# A nanobody against an MPN domain-containing protein

Target, MPN domain-containing protein: MIALEEGHIDEIRQHGERDYPFECCGLMLGRFDGGRKNVVETYPISNAREEAAKRNRFLIRPEELMRGEKRAREQGLDVVGFYHSHPDDRAVPSQYDLEHAWPTYSYIVIAVEKGHAADLRSWQMESDRSRFNEEEITGGLLTPERNNHASHHHHTHAFATVRRRRI

Starting nanobody, residues numbered in order along the chain: QVQLVESGGGLVQAGGSLRLSCGASGTGFSIGIAGWYRQASGKQRELVASINSRGRTDYADSVKGRFTISRDNAKNTVYLQMNSLKPEDTAVYYCKADIKSKDEFSFYWGQGTQVTVSS

This is the structural model for those sequences.
Amino acid sequence: MIALEEGHIDEIRQHGERDYPFECCGLMLGRFDGGRKNVVETYPISNAREEAAKRNRFLIRPEELMRGEKRAREQGLDVVGFYHSHPDDRAVPSQYDLEHAWPTYSYIVIAVEKGHAADLRSWQMESDRSRFNEEEITGGLLTPERNNHASHHHHTHAFATVRRRRI
Amino acid sequence: QVQLVESGGGLVQAGGSLRLSCGASGTGFSIGIAGWYRQASGKQRELVASINSRGRTDYADSVKGRFTISRDNAKNTVYLQMNSLKPEDTAVYYCKADIKSKDEFSFYWGQGTQVTVSS
Repeated sequence: MIALEEGHIDEIRQHGERDYPFECCGLMLGRFDGGRKNVVETYPISNAREEAAKRNRFLIRPEELMRGEKRAREQGLDVVGFYHSHPDDRAVPSQYDLEHAWPTYSYIVIAVEKGHAADLRSWQMESDRSRFNEEEITGGLLTPERNNHASHHHHTHAFATVRRRRI
Repeated sequence: QVQLVESGGGLVQAGGSLRLSCGASGTGFSIGIAGWYRQASGKQRELVASINSRGRTDYADSVKGRFTISRDNAKNTVYLQMNSLKPEDTAVYYCKADIKSKDEFSFYWGQGTQVTVSS
């Protein structure tokens, strides 16, 4: 599971909207605590001026990644995950995301529908790389107005299966 | 272009040890997170151990306390020290690494090295 404060969720949503119709991306900096990841800071990576021909695919520039890793080190933090947006598509990892992913990290995908932030979900890869499982976001339950539509007073975390979302 | 090359596999008796190496060829890059996966016959390739650029390690439960992952950034090499080997550790072991070069952030797989543990 991943702990995100409402401010972090807002930053990711705003980044996705700002970069629309291009994919945004960034890092989540924080601490590993057993099987939990506690996000302390989001670190946006510039992808809005990516080669315009790559509208449906984000690229992390190596120097931006290295700056974010340096930022984490200076703050006594780790990279605990990544986020990126899917303009006009579902908040579900792609096949490319699956191939690149590590079970170590959390992967936030945010759908941006017609320029407006919509579903935001966190994903974690199985250790056998067979699939992503949806990961619970704690802290994201704080404000009903922002993500309340899937809210639940009683979740046992029995499900971790990737779901098709465009229903 | 980067290439990952594994070495150090082979046949060993149960209770024995092996040290796997994964060397990244070329220049002008740094290694991000790297790790070892294994694929036993008829199974999916699974993560065994990983190490990030800061040296934080993670292990599969089945190998905790027996395997140690390490890295030497000056040599662009990742190691897996495997102790107290068991027959169920028999698999092809693959290195995977994220590579940061001047123009790309990408991932690579090695070709694999066979580890066989006999009773």

The structures and binding effects described here were all computed; none was measured in a laboratory.

## CDR2 beside the target's Arg73 and Asp78

The first variant combined three changes to the starting design: Ala34Ile in CDR1, and Arg54Tyr and Asp58Thr in CDR2. Its predicted affinity was lower, so the starting design remained the template. The binder's Arg54 had formed a salt bridge with the target's Asp78, hydrogen-bonded to the backbone of Leu77 and lain against Arg73. Tyr54 touched Glu69 and Arg73 and bonded to the backbone of Val79 instead. Positions 34 and 58 made only slight contact in either version. Losing a charge opposite Asp78 may have hurt, although the binder's Arg56 formed a salt bridge there in this model, and the three changes cannot be separated.

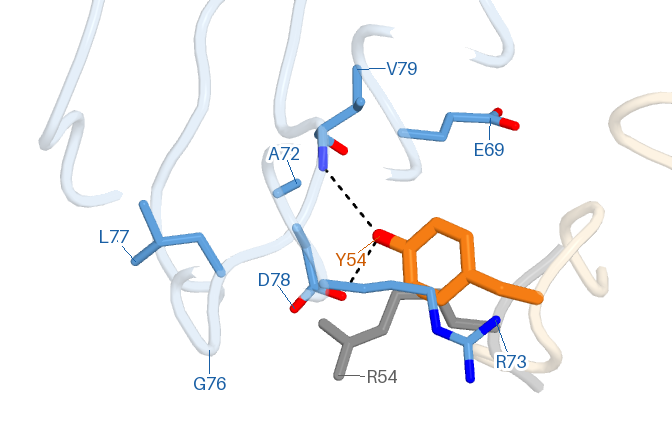
Arg54Tyr in close-up, with the old side chain in gray, the new one in orange and target residues, including Glu69, Arg73, Asp78 and Val79, in blue. In every panel, a dashed line is a polar contact in that particular model; the text goes by what most predictions agree on, which may be fewer bonds.

## CDR3 from Trp102 to the Pro62–Leu65 patch

The next variant took the same template and changed three CDR3 residues: Asp98Leu, Ser106Asp and Phe107Tyr. The modelled interaction became weaker, and the template was kept. Asp98 had hydrogen-bonded to the target's Trp102; Leu98 turned to Pro62, Leu65 and Met66. Tyr107 exchanged Phe107's contacts with Glu99 and His100 for Pro62 and a hydrogen bond to Trp102. The whole binder shifted, and its Tyr37 lost contact with Trp102 and Arg129. That lost framework contact may explain the drop, but no single change can be blamed.

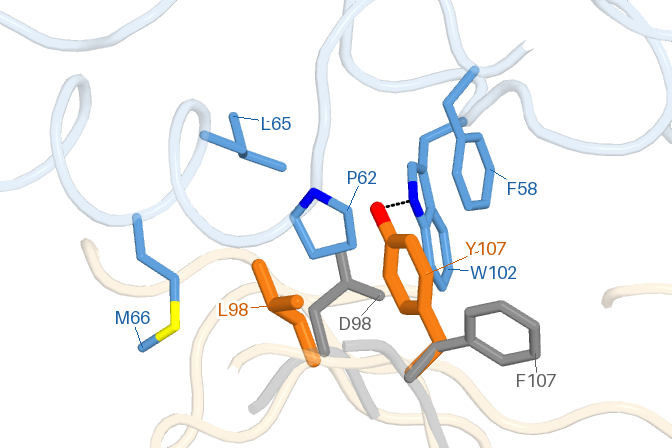
Phe107Tyr and Asp98Leu near the target's Pro62, Leu65, Met66 and Trp102, with the old binder laid onto the new pose.

Lys96Leu, a single change in CDR3, came next. Predicted affinity was much lower, and the template stood. In the template, the Lys96 side chain hydrogen-bonded to the backbone of the target's Glu99 and Ala101 and rested on Trp102, despite the like charge of nearby Arg129. The model of the leucine variant was too uncertain to read contacts from. A plausible reason is that leucine cannot form those hydrogen bonds.

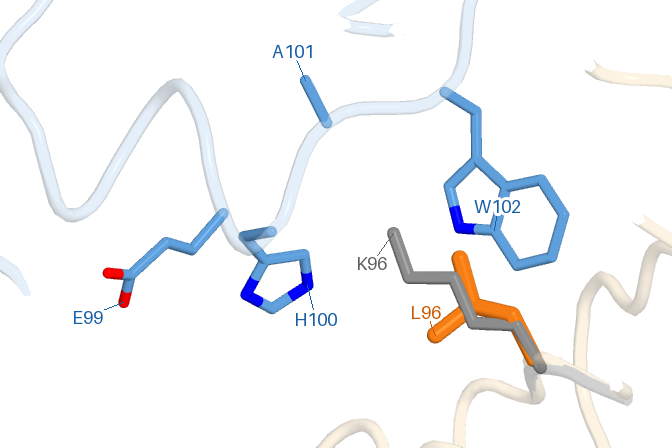
Lys96Leu near the target's Glu99, His100, Ala101 and Trp102, with the variant laid onto the earlier design's pose.

Phe105Arg was then tried, also in CDR3. The modelled interaction was far weaker, so nothing was carried forward. Phe105 had sat against the target's Leu65 and His100. Arg105 found no lasting partner on the target, the pose moved, and Arg54's salt bridge with Asp78 disappeared. A charged side chain probably suits the greasy surface around Leu65 poorly.

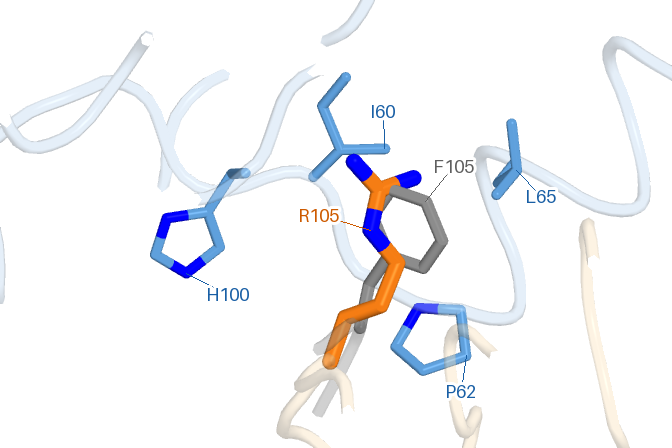
Phe105Arg near the target's Ile60, Pro62, Leu65 and His100.

## Asp78 and the tips of CDR2 and CDR3

Asn52Tyr put a large aromatic residue into CDR2. Predicted affinity fell a long way, and the template was unchanged. Asn52 had hydrogen-bonded to the target's Asp78, whereas the placement of Tyr52 could not be trusted. The added bulk may have been too much for this position.

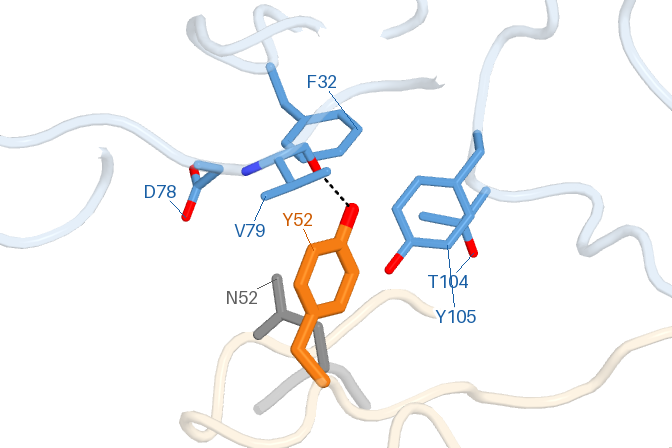
Asn52Tyr near the target's Phe32, Asp78, Val79, Thr104 and Tyr105.

Phe105Tyr returned to CDR3 with a much milder substitution. Predicted affinity was lower, though not drastically, and phenylalanine stayed in the template. Tyr105 kept contact with the target's Leu65 and gained Pro62, but lost His100. The ring was preserved, so the added polar hydroxyl, in a largely greasy setting, is one possible cost.

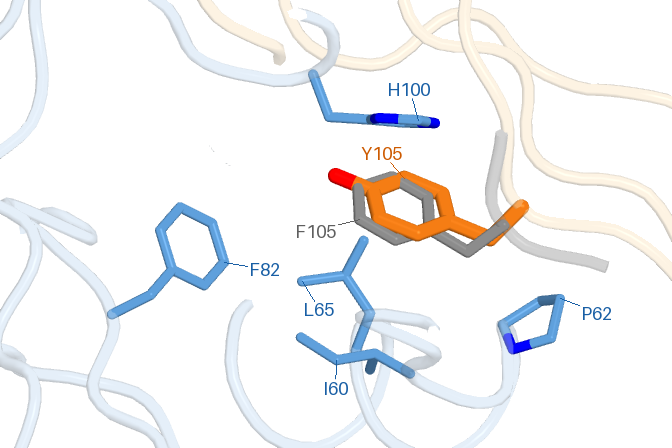
Phe105Tyr near the target's Ile60, Pro62, Leu65, Phe82 and His100.

Ser53Arg changed a small CDR2 residue into a long, charged one. The modelled interaction was much weaker, and the template kept its serine. Ser53 had made only marginal contact with the target's Glu69. Opposite charges might have been expected to help, but the model gave no reliable position for Arg53, so the contacts do not explain the result.

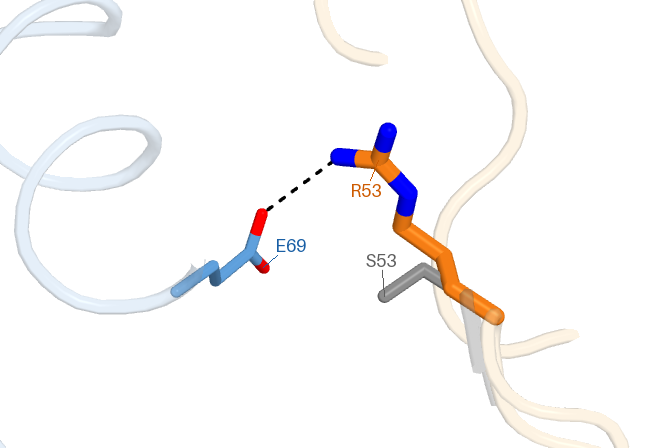
Ser53Arg near the target's Glu69.

Asp103Phe altered the CDR3 tip. It lowered the predicted affinity, and the template was retained. Asp103 had only grazed the target's Pro62, and Phe103 made no lasting contact at all. A large greasy side chain with nothing to cover probably offers little benefit.

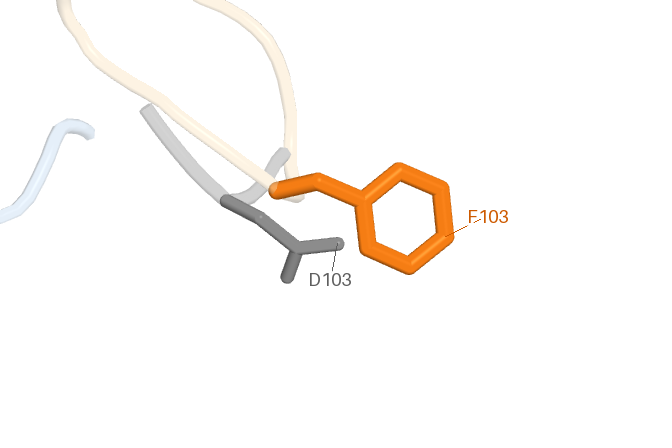
Asp103Phe at the tip of CDR3, where no target residue is close enough to be drawn.

Asp98Ala, also in CDR3, tested position 98 alone. Predicted affinity was much lower, and the template did not change. Asp98 had both touched the target's Trp102 and hydrogen-bonded to it. The variant's pose was too uncertain to show what replaced this, but alanine's side chain cannot hydrogen-bond, which may account for some of the loss.

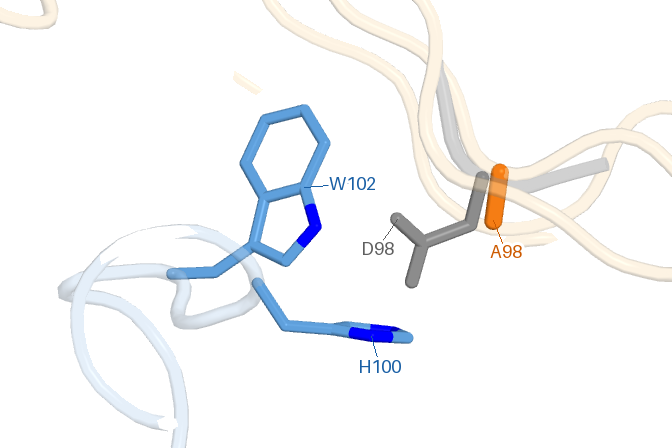
Asp98Ala near the target's His100 and Trp102, with the variant laid onto the earlier design's pose.

## Position 52 and its neighbors

Asn52Thr placed another small polar residue at position 52 in CDR2. Predicted affinity was higher, and Thr52 entered the template. The contacts do not explain the gain: Asn52's hydrogen bond to the target's Asp78 was gone, and Thr52 only brushed Thr104 and Tyr105.

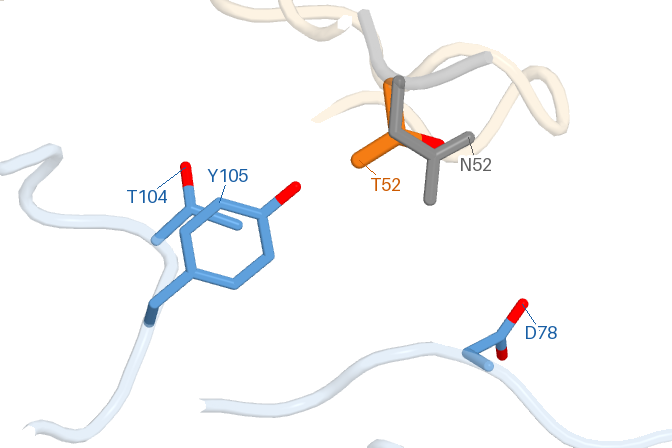
Asn52Thr near the target's Asp78, Thr104 and Tyr105.

From this new template, one variant combined Thr52Val in CDR2 with Lys96Tyr and Lys100Trp in CDR3. Its modelled interaction was weaker, so all three were dropped. Val52 reached the target's Phe32. Tyr96 still touched Trp102 but lost Lys96's hydrogen bond to the Ala101 backbone. Trp100 covered Leu65, Glu69, Val79 and Phe82, giving up Lys100's salt bridge with Glu69. The pose also shifted, costing the binder's Ile33 its contact with Trp102 and Leu47 its contact with Pro103. Those losses may have outweighed the new aromatic contacts, but the changes were not tested separately.

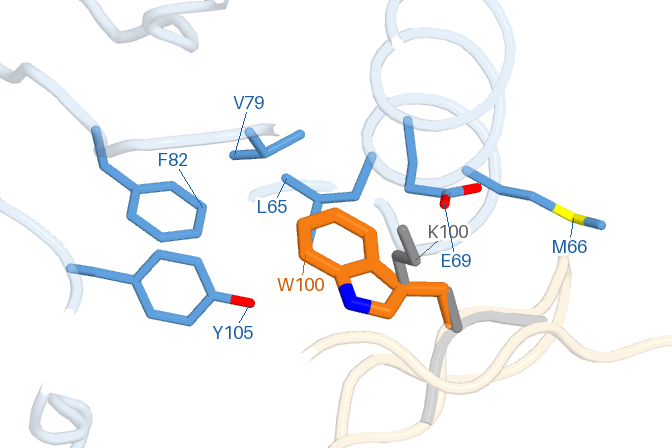
Lys100Trp near the target's Leu65, Met66, Glu69, Val79, Phe82 and Tyr105, with the old binder laid onto the new pose.

## The arginines of CDR2

Arg54Ile isolated position 54 in CDR2. Predicted affinity dropped sharply, and Arg54 stayed in the template. The arginine's salt bridge with the target's Asp78, its hydrogen bond to the Leu77 backbone and its contact with Arg73 all vanished. Ile54 merely lay against Asp78, and a greasy side chain is probably a poor neighbor for that charge.

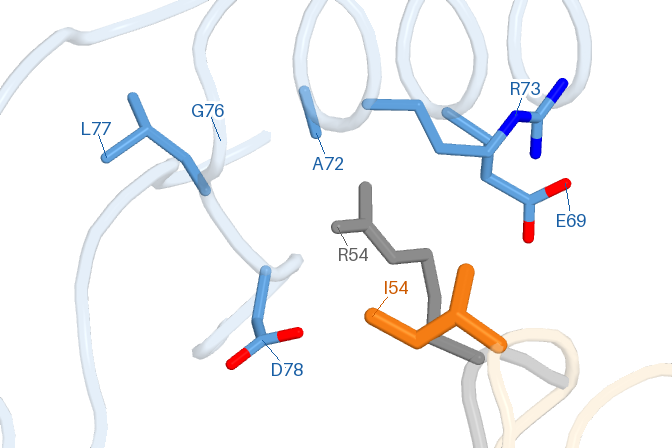
Arg54Ile near the target's Glu69, Ala72, Arg73, Gly76, Leu77 and Asp78.

Arg56Tyr changed the other CDR2 arginine. The modelled interaction became stronger, and Tyr56 joined Thr52 in the template. Arg56 had rested on the target's Phe32. Tyr56 kept that contact, added Thr104, and used its side chain to hydrogen-bond to the backbone of Gly34; the binder's Thr52 now touched Phe32 too. An aromatic ring with a polar end seems well suited to this mixed surface.

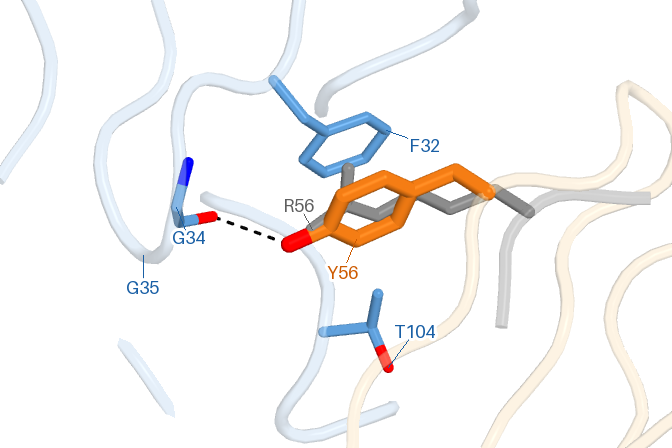
Arg56Tyr near the target's Phe32, Gly34, Gly35 and Thr104.

## CDR1 at the Trp102–Tyr105 loop

Ile33Phe enlarged a CDR1 residue. Predicted affinity was far lower, and isoleucine was kept. Ile33 had nestled against the target's Trp102, Thr104 and Tyr105, but Phe33 could not be placed dependably. The larger ring may not have fitted among these residues.

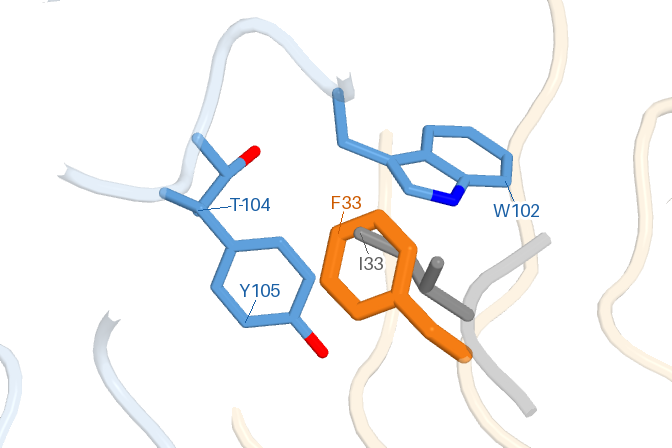
Ile33Phe near the target's Trp102, Thr104 and Tyr105.

Another variant joined Ile33Leu and Ala34Leu in CDR1 with Glu104Arg in CDR3. It, too, had a much weaker modelled interaction, leaving the template as it was. Before the changes, Ile33 made the main contacts, while Ala34 lay at the edge of the target's Trp102 and Glu104 at the edge of Pro62. The new pose was unreliable, so neither the contacts nor the combination shows which change did the harm.

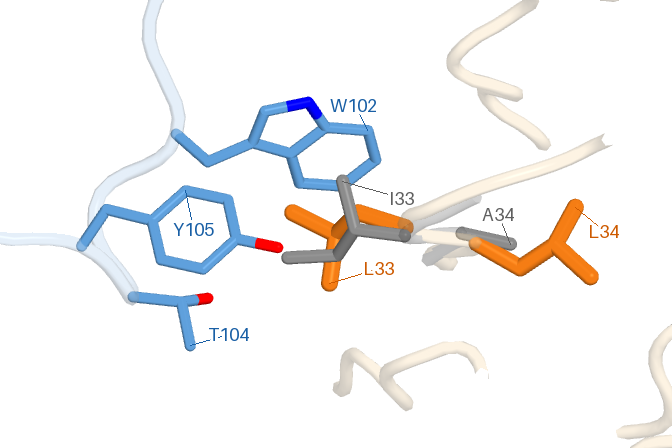
Ile33Leu and Ala34Leu near the target's Trp102, Thr104 and Tyr105, with the variant laid onto the earlier design's pose.

## Position 107 and the CDR1–CDR2 edge

Phe107Tyr was now made alone in CDR3. Predicted affinity was essentially unchanged, and the template kept Phe107. Tyr107 held on to the target's His100 but lost contact with Glu99. The two residues share an aromatic ring, which may be why they were nearly interchangeable.

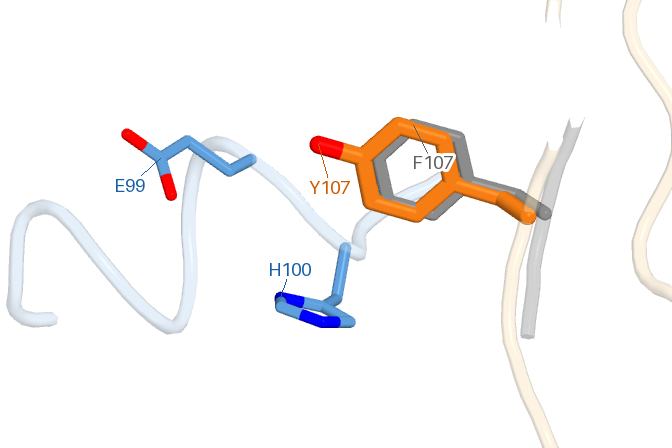
Phe107Tyr near the target's Glu99 and His100.

The following variant brought together Ile31Arg in CDR1, Arg54Gly in CDR2 and Phe107Tyr in CDR3. Predicted affinity was higher, and all three changes entered the template. Ile31 had lacked a steady contact; Arg31 lay near the like-charged Arg73 of the target. Without Arg54's side chain, Gly54 hydrogen-bonded to Asp78 through its own backbone, and the binder's Thr52 bonded to Asp78 as well. Tyr107 moved to Trp102. There were costs: Asp98 lost Trp102 and ended near like-charged Glu69, while Lys100 lost Leu65. The two hydrogen bonds to Asp78 may have helped offset them, but the gain belongs to the combination.

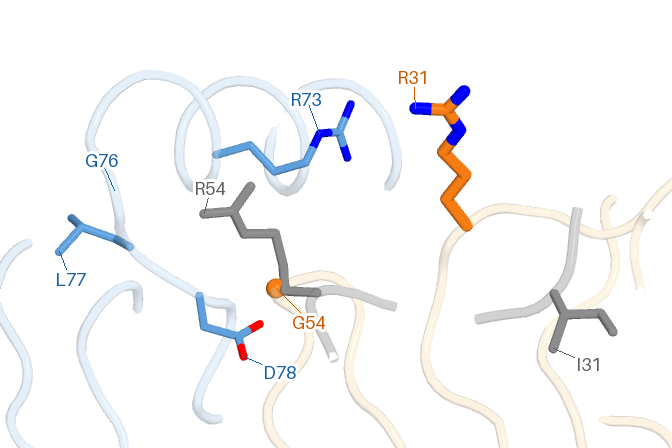
Arg54Gly and Ile31Arg near the target's Arg73, Gly76, Leu77 and Asp78.

This variant was the best overall, with a predicted affinity far higher than the starting design's. It carries Arg31, Thr52, Gly54, Tyr56 and Tyr107.

Best design: QVQLVESGGGLVQAGGSLRLSCGASGTGFSRGIAGWYRQASGKQRELVASITSGGYTDYADSVKGRFTISRDNAKNTVYLQMNSLKPEDTAVYYCKADIKSKDEFSYYWGQGTQVTVSS

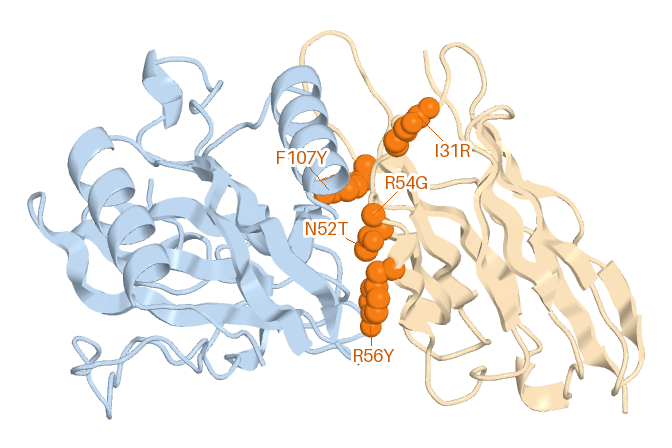
The whole complex, with the target in pale blue, the binder in pale orange and the side chains that differ from the start as orange spheres.

## What this target wants from a binder

The predictions favor a compact greasy residue at position 33, where Ile33 meets the target's Trp102, Thr104 and Tyr105. Phenylalanine there was strongly disfavored; leucine was tried only in company.

In CDR2, they favor small residues at 52 and 53. Threonine was preferred to asparagine at 52, while tyrosine at 52 and arginine at 53 fared very badly. Position 56 favors tyrosine, beside Phe32 and Thr104. Position 54 is subtler: arginine was far better than isoleucine, yet glycine succeeded alongside Arg31 and Tyr107. The advice is to keep a polar link to Asp78, by side chain or backbone, and to avoid a greasy substitute.

In CDR3, Lys96 is worth keeping for its bond to the target's backbone beside Trp102. Asp98 was much better than alanine, although its contact with Trp102 was absent from the best design, so its role remains unclear. Position 105 favors phenylalanine against Pro62 and Leu65: tyrosine was worse and arginine much worse. Position 107 accepts either phenylalanine or tyrosine. At 103, a large greasy residue is best avoided.

The framework also contributes, with Tyr37 and Trp109 against Arg129 and Leu47 against Pro103. These residues were never varied, but changes that shifted the pose and cost some of their contacts scored worse, so preserving the binder's placement looks prudent.